Interviewer: What is the target, and where does the binder sit?

Designer: It is a bacterial FCP1 homology domain-containing protein. The site spans helices and loops, mixing charged and hydrophobic side chains, and the binder is a helical minibinder of 63 residues. Every structure and outcome here is computed, not measured.

Interviewer: The target sequence is: MTTLRMSTLPKTWVLDVDGTIVVHNGHLRPVGDELLPGVKEFFASLPPQDVVVLLTARKKEIGPRLEAFLTDHHIRFDTILYGMPAGERILVNDCKPSGLPTAFAINKKRDEPLSIHVVRDETL

The starting binder is: GPEGFTPDDQEFLAALMEIAEYVEKNGDERDEELERLLDQAVEALERAPNEMAVMDYYAALVA

The predicted pose of the binder on its target:
Amino acid sequence: MTTLRMSTLPKTWVLDVDGTIVVHNGHLRPVGDELLPGVKEFFASLPPQDVVVLLTARKKEIGPRLEAFLTDHHIRFDTILYGMPAGERILVNDCKPSGLPTAFAINKKRDEPLSIHVVRDETL
Amino acid sequence: GPEGFTPDDQEFLAALMEIAEYVEKNGDERDEELERLLDQAVEALERAPNEMAVMDYYAALVA
């Protein structure tokens, strides 16, 4: 369980796909894609005003299969960026005027359950 | 069908069939060998010009 303490403002979630939401490269198995544990619960808990951006190395040309799978399993996303390079994903964001951080990164272990809890703090 | 598959498409299909054979014998639980076979198939997918057609054909074979 990863717990983040943040403001009450709507969030922008930038999520990896393979190994984070679905079994890593599971779409190439006979059974196809499969949600990882905790993913349904995580997405069910998201406030409707939060935005979800998915980043994937998967080719855009096979994207319709992924999108159908996610839709069938009630996994909400606002957009998917396909064809992302294999290297690191780096977020750069300005701090609030007070110096309060606004950028967070989580290095989740591949194919382990998705378990992130946000504590919303009105003082931040 | 496989008519019209380039040599790269055929290589991708072979990689997928290797995964299917492995899973049939060993199950689809994650292990180092299955990860290697999946990575191999990803590399072959990158070279295949008709990747969706190959994946559709594969899905029909393993259904």
């Amino acid at each position: 369980m990863t717990t983040l303490r943040m403001s009450t403002l709507p969030k922008t979630w930038v999520l990896d796909v393979d190994g984070t939401i679905v079994v890593h490269n599971g779409h190439l198995r006979p059974v196809g894609d499969e949600l990882l544990p905790g993913v349904k619960e995580f997405f069910a808990s998201l406030p409707p005003q939060d935005v979800v951006v998915l980043l994937t190395a998967r080719k855009k040309e096979i994207g319709p299969r992924l999108e159908a799978f996610l839709t069938d399993h009630h996994i909400r996303f606002d957009t998917i960026l396909y064809g992302m390079p294999a290297g690191e994903r780096i977020l750069v964001n300005d701090c609030k005027p007070s110096g309060l951080p606004t950028a967070f990164a989580i290095n989740k272990k591949r194919d382990e359950p998705l378990s992130i809890h946000v504590v919303r703090d009105e003082t931040l | 069908g496989p008519e019209g598959f380039t040599p790269d498409d055929q290589e991708f299909l072979a990689a997928l069939m290797e995964i299917a054979e492995y899973v049939e014998k060993n199950g689809d639980e994650r292990d180092e060998e299955l990860e290697r076979l999946l990575d191999q198939a990803v590399e072959a997918l990158e070279r295949a010009p008709n990747e969706m057609a190959v994946m559709d054909y594969y899905a029909a074979l393993v259904a």

The first swap is D56T in binder helix 3, where the aspartate forms a salt bridge with target R65. Does it favour binding or disfavour it?

Designer: It strongly disfavours it, in the prediction. Threonine only grazes R65, so losing the charge pair is the likely cost.

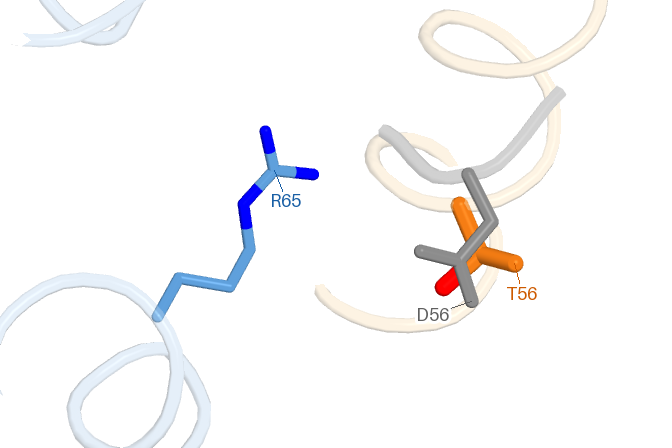
D56T beside target R65, with the old side chain gray, the new one orange and target residues blue. Only one of the repeated predictions is pictured each time, with dashes for its possible hydrogen bonds; the discussion ignores those that don't recur across predictions.

Interviewer: Binder V42, in helix 2, brushes target N25 and L28. Which direction does binding move with V42Y?

Designer: Predicted binding moves sharply downward. Tyrosine merely skims those residues and target A57. Binder M55 gains a backbone hydrogen bond to target R65, but binder E51 and M52 lose their respective contacts with target K59 and R65. The bulky ring may shift the binder.

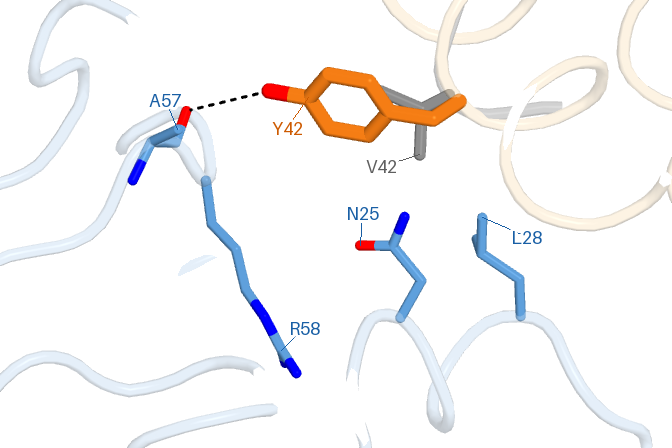
V42Y with target N25, L28, A57 and R58.

Interviewer: Binder M55, in helix 3, nestles against target L28, I62 and R65. Would you keep the M55F variant or drop it?

Designer: Drop it; predicted binding suffers. Phenylalanine retains L28 and R65 but loses I62, and other contacts rearrange. A rigid ring probably fits less well than flexible methionine.

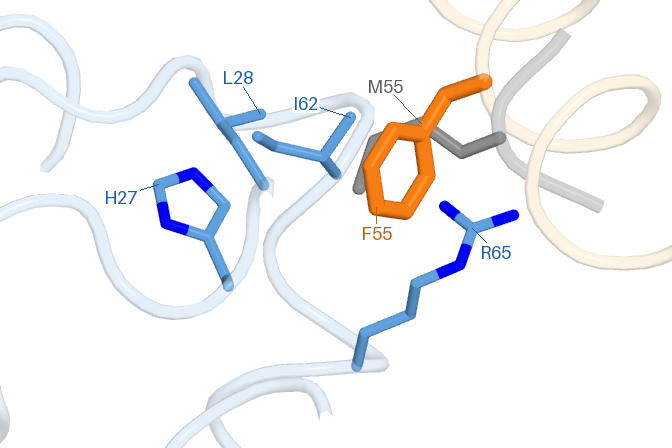
M55F among target H27, L28, I62 and R65.

Interviewer: Binder E51, in helix 3, forms a salt bridge with target K59 and lies against target E61 and I62. How does E51A affect the bound state?

Designer: The modelled bound state is greatly stabilised, making this the best design so far. Alanine makes a backbone hydrogen bond to E61, and binder M55 reaches target H27. Removing a sizeable, negative side chain beside E61 seems to outweigh losing the K59 bridge and another between binder R30 and target D111.

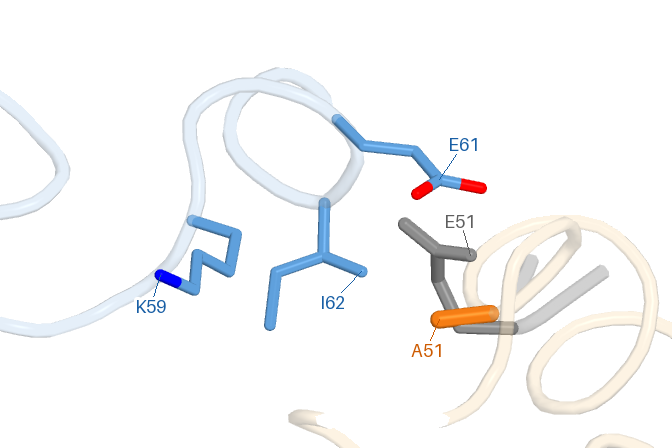
E51A with target K59, E61 and I62.

Interviewer: With E51A carried forward, neighbouring binder M52 touches target E61, I62, P64 and R65, with a backbone hydrogen bond to E61. Should the M52D variant bind worse than the best design so far?

Designer: No, it is predicted to bind about the same, so methionine stays. Aspartate makes backbone hydrogen bonds to E61 and R65 and a salt bridge with R65, which may offset the lost packing.

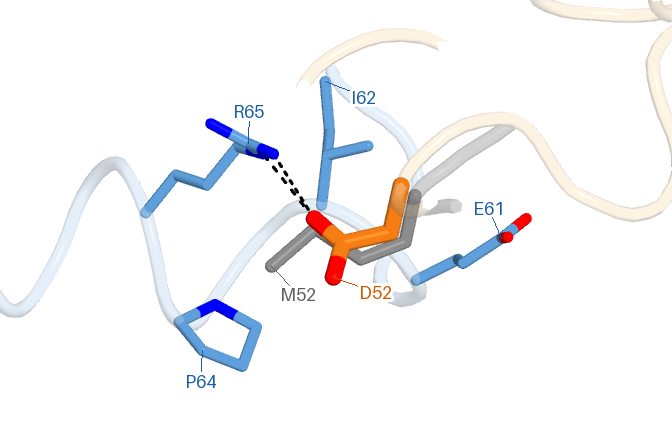
M52D with target E61, I62, P64 and R65.

Interviewer: Binder V23, in helix 1, rests against target P30. Does V23L favour binding or disfavour it?

Designer: It disfavours predicted binding. Leucine meets target R29 instead, and binder D28 loses its salt bridge to that arginine. The longer side chain may be intruding on the pair.

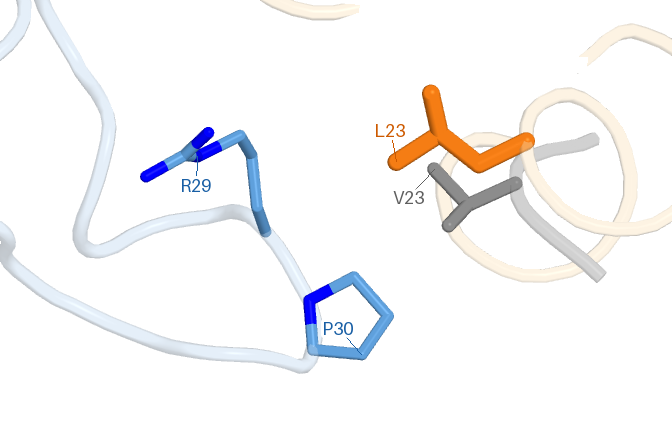
V23L beside target R29 and P30.

Interviewer: Binder R30, in a loop, hydrogen-bonds to the backbone of target H24. Which way does binding move with R30S?

Designer: Nowhere much; the prediction stays flat, and arginine remains. Serine hydrogen-bonds to target R29, which gains polar contacts with binder D28 and E35 but loses its packing with binder Y58. E35 also nears the like-charged target D111, so gains and losses plausibly cancel.

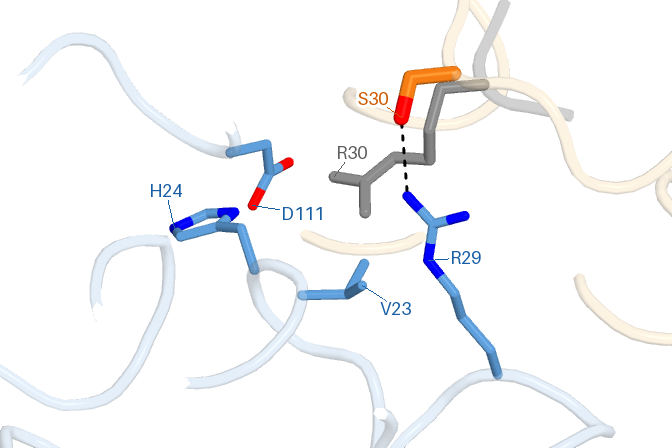
R30S with target V23, H24, R29 and D111.

Interviewer: Back to binder V42 and its light contact with target N25 and L28. Would you keep the V42L variant or drop it?

Designer: Either way; computed binding hardly shifts, so valine stays. Leucine does settle against L28. There seems to be room for modest growth, though not for tyrosine, and little reward for filling it.

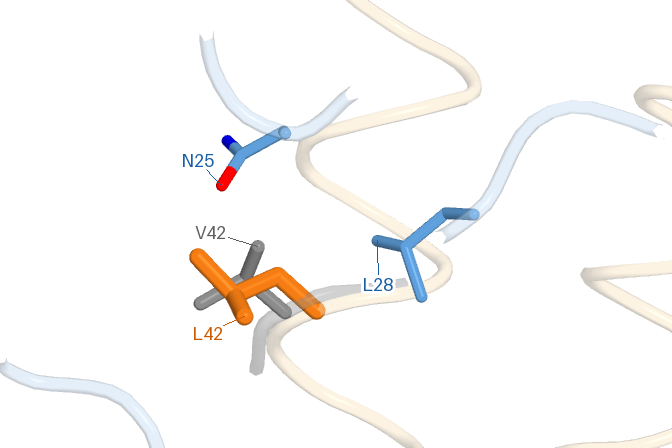
V42L beside target N25 and L28.

Interviewer: Binder M55 now sits among target H27, L28, I62 and R65. How would you characterise the impact of M55E on the bound state?

Designer: It is predicted to be severely destabilised, and the binder can no longer be placed reliably. There are no new contacts to trust, but burying a charge beside leucine and isoleucine is probably costly, even with an arginine nearby.

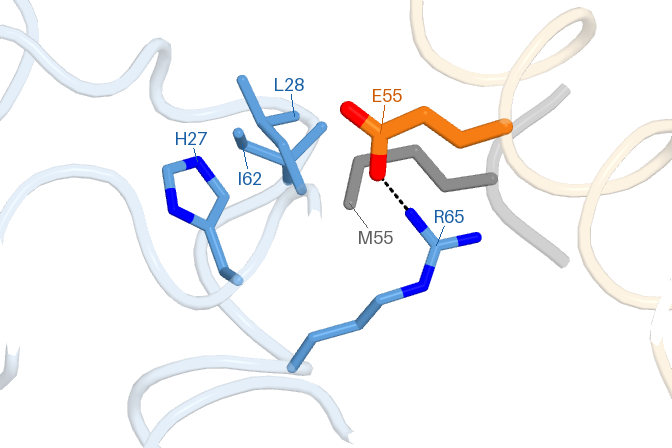
M55E with target H27, L28, I62 and R65.

Interviewer: Binder D39, in helix 2, only just reaches target N25. Should the D39S variant bind worse than the best design so far?

Designer: Yes, it is expected to bind worse. Serine has no consistent contact with the target, though so small a change in contacts doesn't explain the decline.

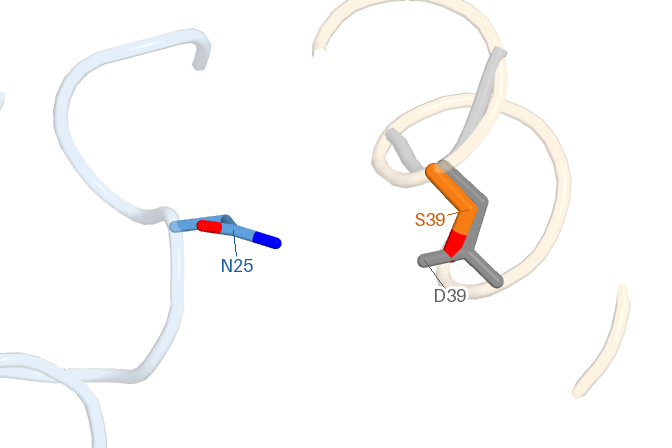
D39S beside target N25.

Interviewer: M55F comes up again, now alongside E51A, replacing the methionine that touches target H27, L28, I62 and R65. Does it favour binding or disfavour it?

Designer: It heavily disfavours modelled binding. The ring holds H27 and R65 but loses L28 and I62. Binder F12 also leaves target L28, and binder Y58 leaves target R29. Being hydrophobic is apparently not enough here without a suitable shape.

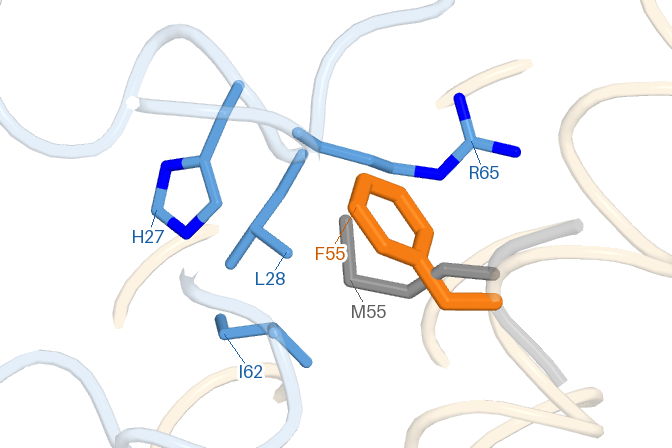
M55F with target H27, L28, I62 and R65.

Interviewer: Binder A51 has its backbone hydrogen bond to target E61. Which direction does binding move with A51H?

Designer: Steeply downward, by the prediction. Histidine leans on target K59 and the hydrogen bond disappears. Among other shifts, binder M55 loses target H27 and binder M52 loses target R65. Both histidine and glutamate trail alanine, which suggests that small size matters here, beyond avoiding negative charge.

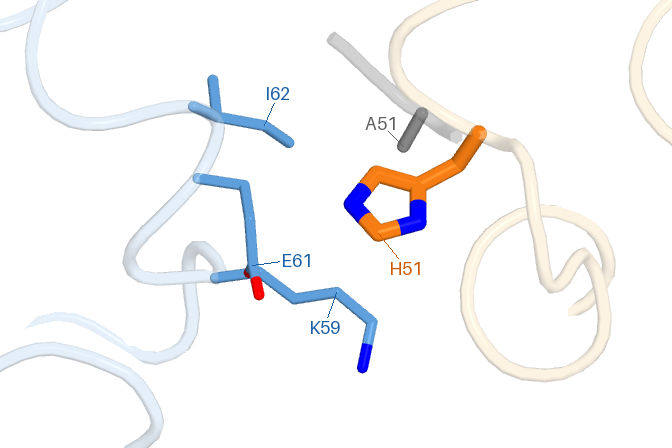
A51H with target K59, E61 and I62.

Interviewer: Binder I19, in helix 1, skims target L28, R29 and P30. Would you keep the I19V variant or drop it?

Designer: Either way; predicted binding is about level, and isoleucine stays. Valine skims the same residues, although binder M55 loses target H27. The position seems peripheral enough to tolerate trimming.

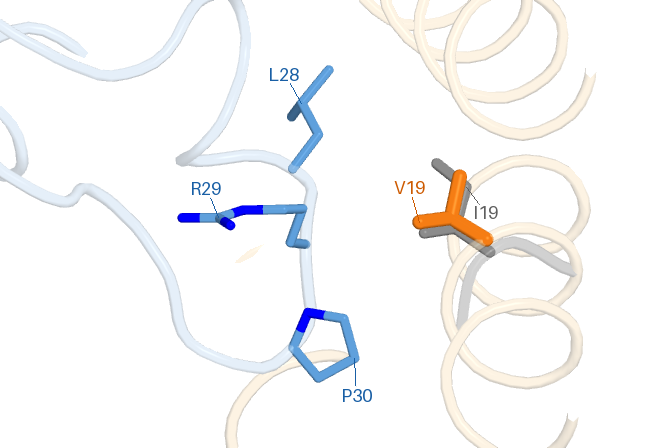
I19V near target L28, R29 and P30.

Interviewer: Binder D28, in a loop, forms a salt bridge with target R29. What does D28P do to the bound state?

Designer: The computed bound state is destabilised. Proline makes no lasting contact with the target. The missing charge pair is a likely cause, and proline may also constrain the loop.

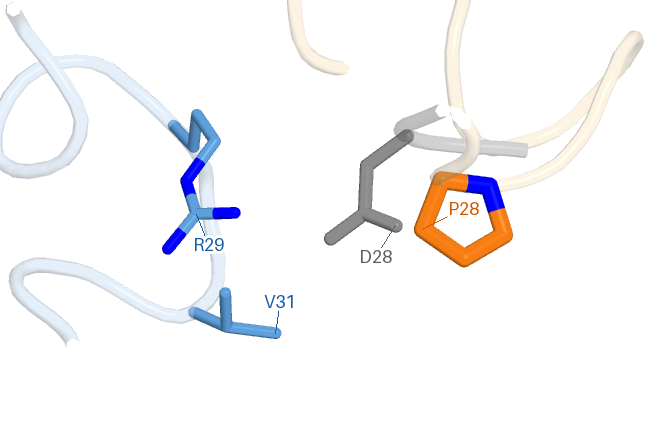
D28P near target R29 and V31.

Interviewer: Binder Y58, in helix 3, hydrogen-bonds to the backbone of target L28 and lies against target R29. Should the Y58V variant bind worse than the best design so far?

Designer: Yes, far worse in the prediction, with no dependable bound arrangement. Valine lacks both the ring and the hydroxyl, so it presumably cannot replace either interaction.

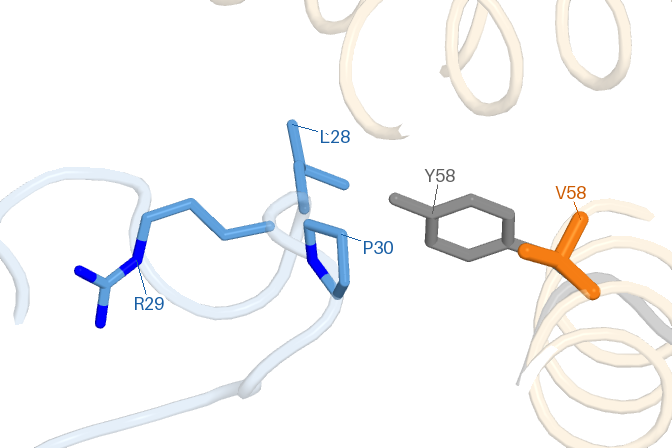
Y58V laid onto the earlier design's pose, with target L28, R29 and P30.

Interviewer: Binder M52 still touches target E61, I62, P64 and R65. Does M52L favour binding or disfavour it?

Designer: It favours predicted binding, and this variant becomes the best design so far. Leucine keeps the backbone hydrogen bond to E61 and rests against only E61 and R65. The contacts don't explain the gain; perhaps a less flexible side chain costs less to hold in place.

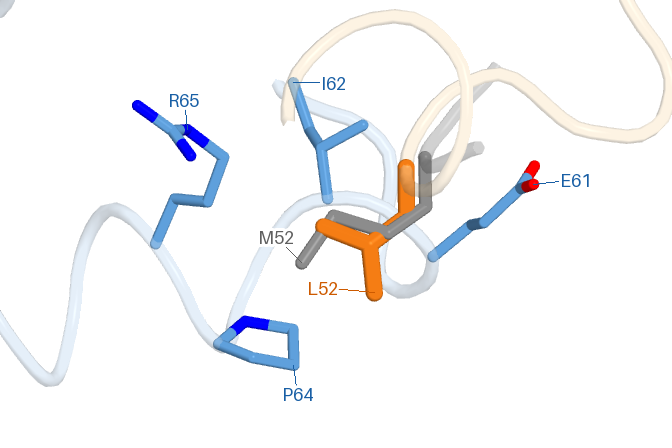
M52L with target E61, I62, P64 and R65.

Interviewer: With M52L carried forward too, binder F12 in helix 1 lies against target L28. Which way does binding move with F12V?

Designer: Modelled binding stays roughly flat, so phenylalanine remains. Valine has no stable hold on the target, but binder I19 and M55 close in on L28, with M55 leaving target I62. They may be compensating for the missing ring.

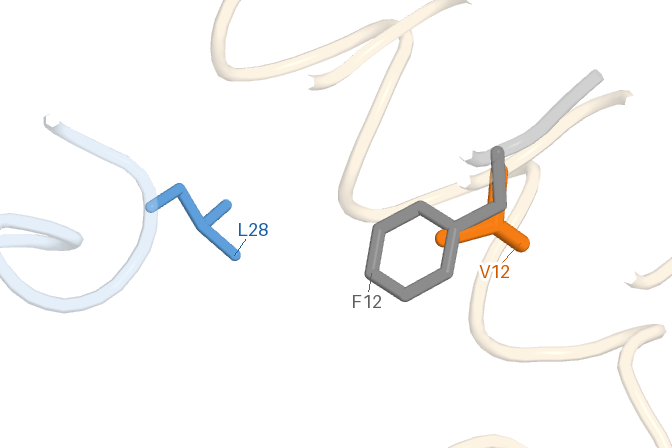
F12V beside target L28.

Interviewer: Binder Y58 now touches target R29 and P30, and still hydrogen-bonds to the backbone of target L28. Would you keep the Y58I variant or drop it?

Designer: Drop it; predicted binding suffers badly, and the binder's placement becomes uncertain. As with valine, a branched aliphatic side chain seems no substitute for tyrosine. Neither swap separates the ring's contribution from the hydroxyl's.

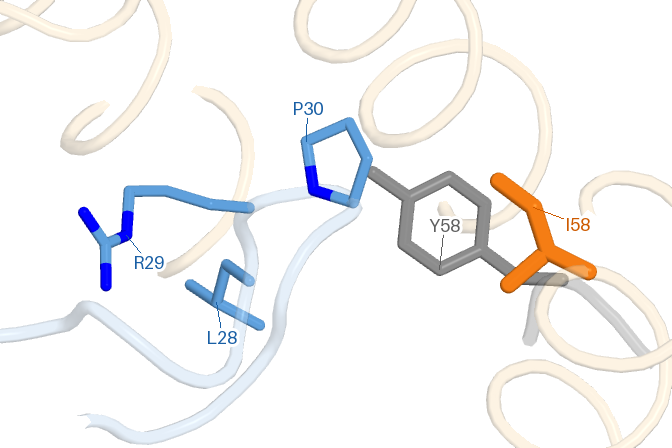
Y58I laid onto the earlier design's pose, with target L28, R29 and P30.

Interviewer: Which design is best overall?

Designer: The one carrying E51A and M52L, which is predicted to bind far better than the start and has a confidently modelled interface. Its sequence is: GPEGFTPDDQEFLAALMEIAEYVEKNGDERDEELERLLDQAVEALERAPNALAVMDYYAALVA

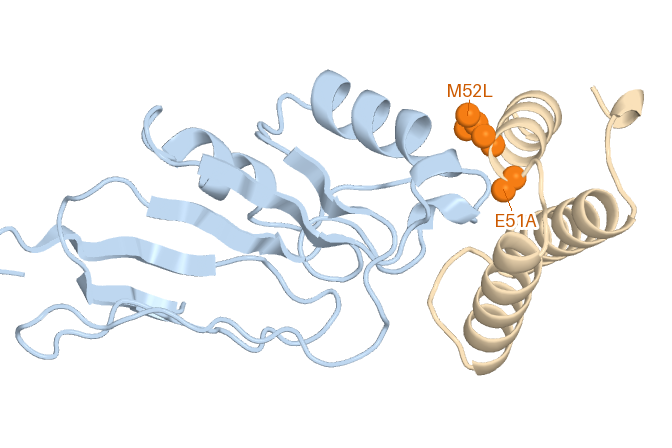
The whole final complex, with the target pale blue, the binder pale orange and the side chains changed by E51A and M52L as orange spheres.

Interviewer: So what does this target want from a binder?

Designer: The predictions favour an interface carried by binder helix 3. They prefer flexible, hydrophobic methionine at 55, against target H27, I62 and R65, and tyrosine at 58, reaching the backbone of target L28. They also favour aspartate at 56 to pair with target R65, a small alanine at 51 beside target E61, and leucine at 52. Outside that helix, they favour binder D28 pairing with target R29 and compact binder V23 against target P30, while binder positions 12, 19 and 30 tolerate the swaps tried.

On the binder, the predictions argue against glutamate or phenylalanine at 55, valine or isoleucine at 58, larger side chains at 51 or 23, and tyrosine at 42. Replacing the aspartates at 28, 39 or 56 also lowers predicted binding in the variants tried.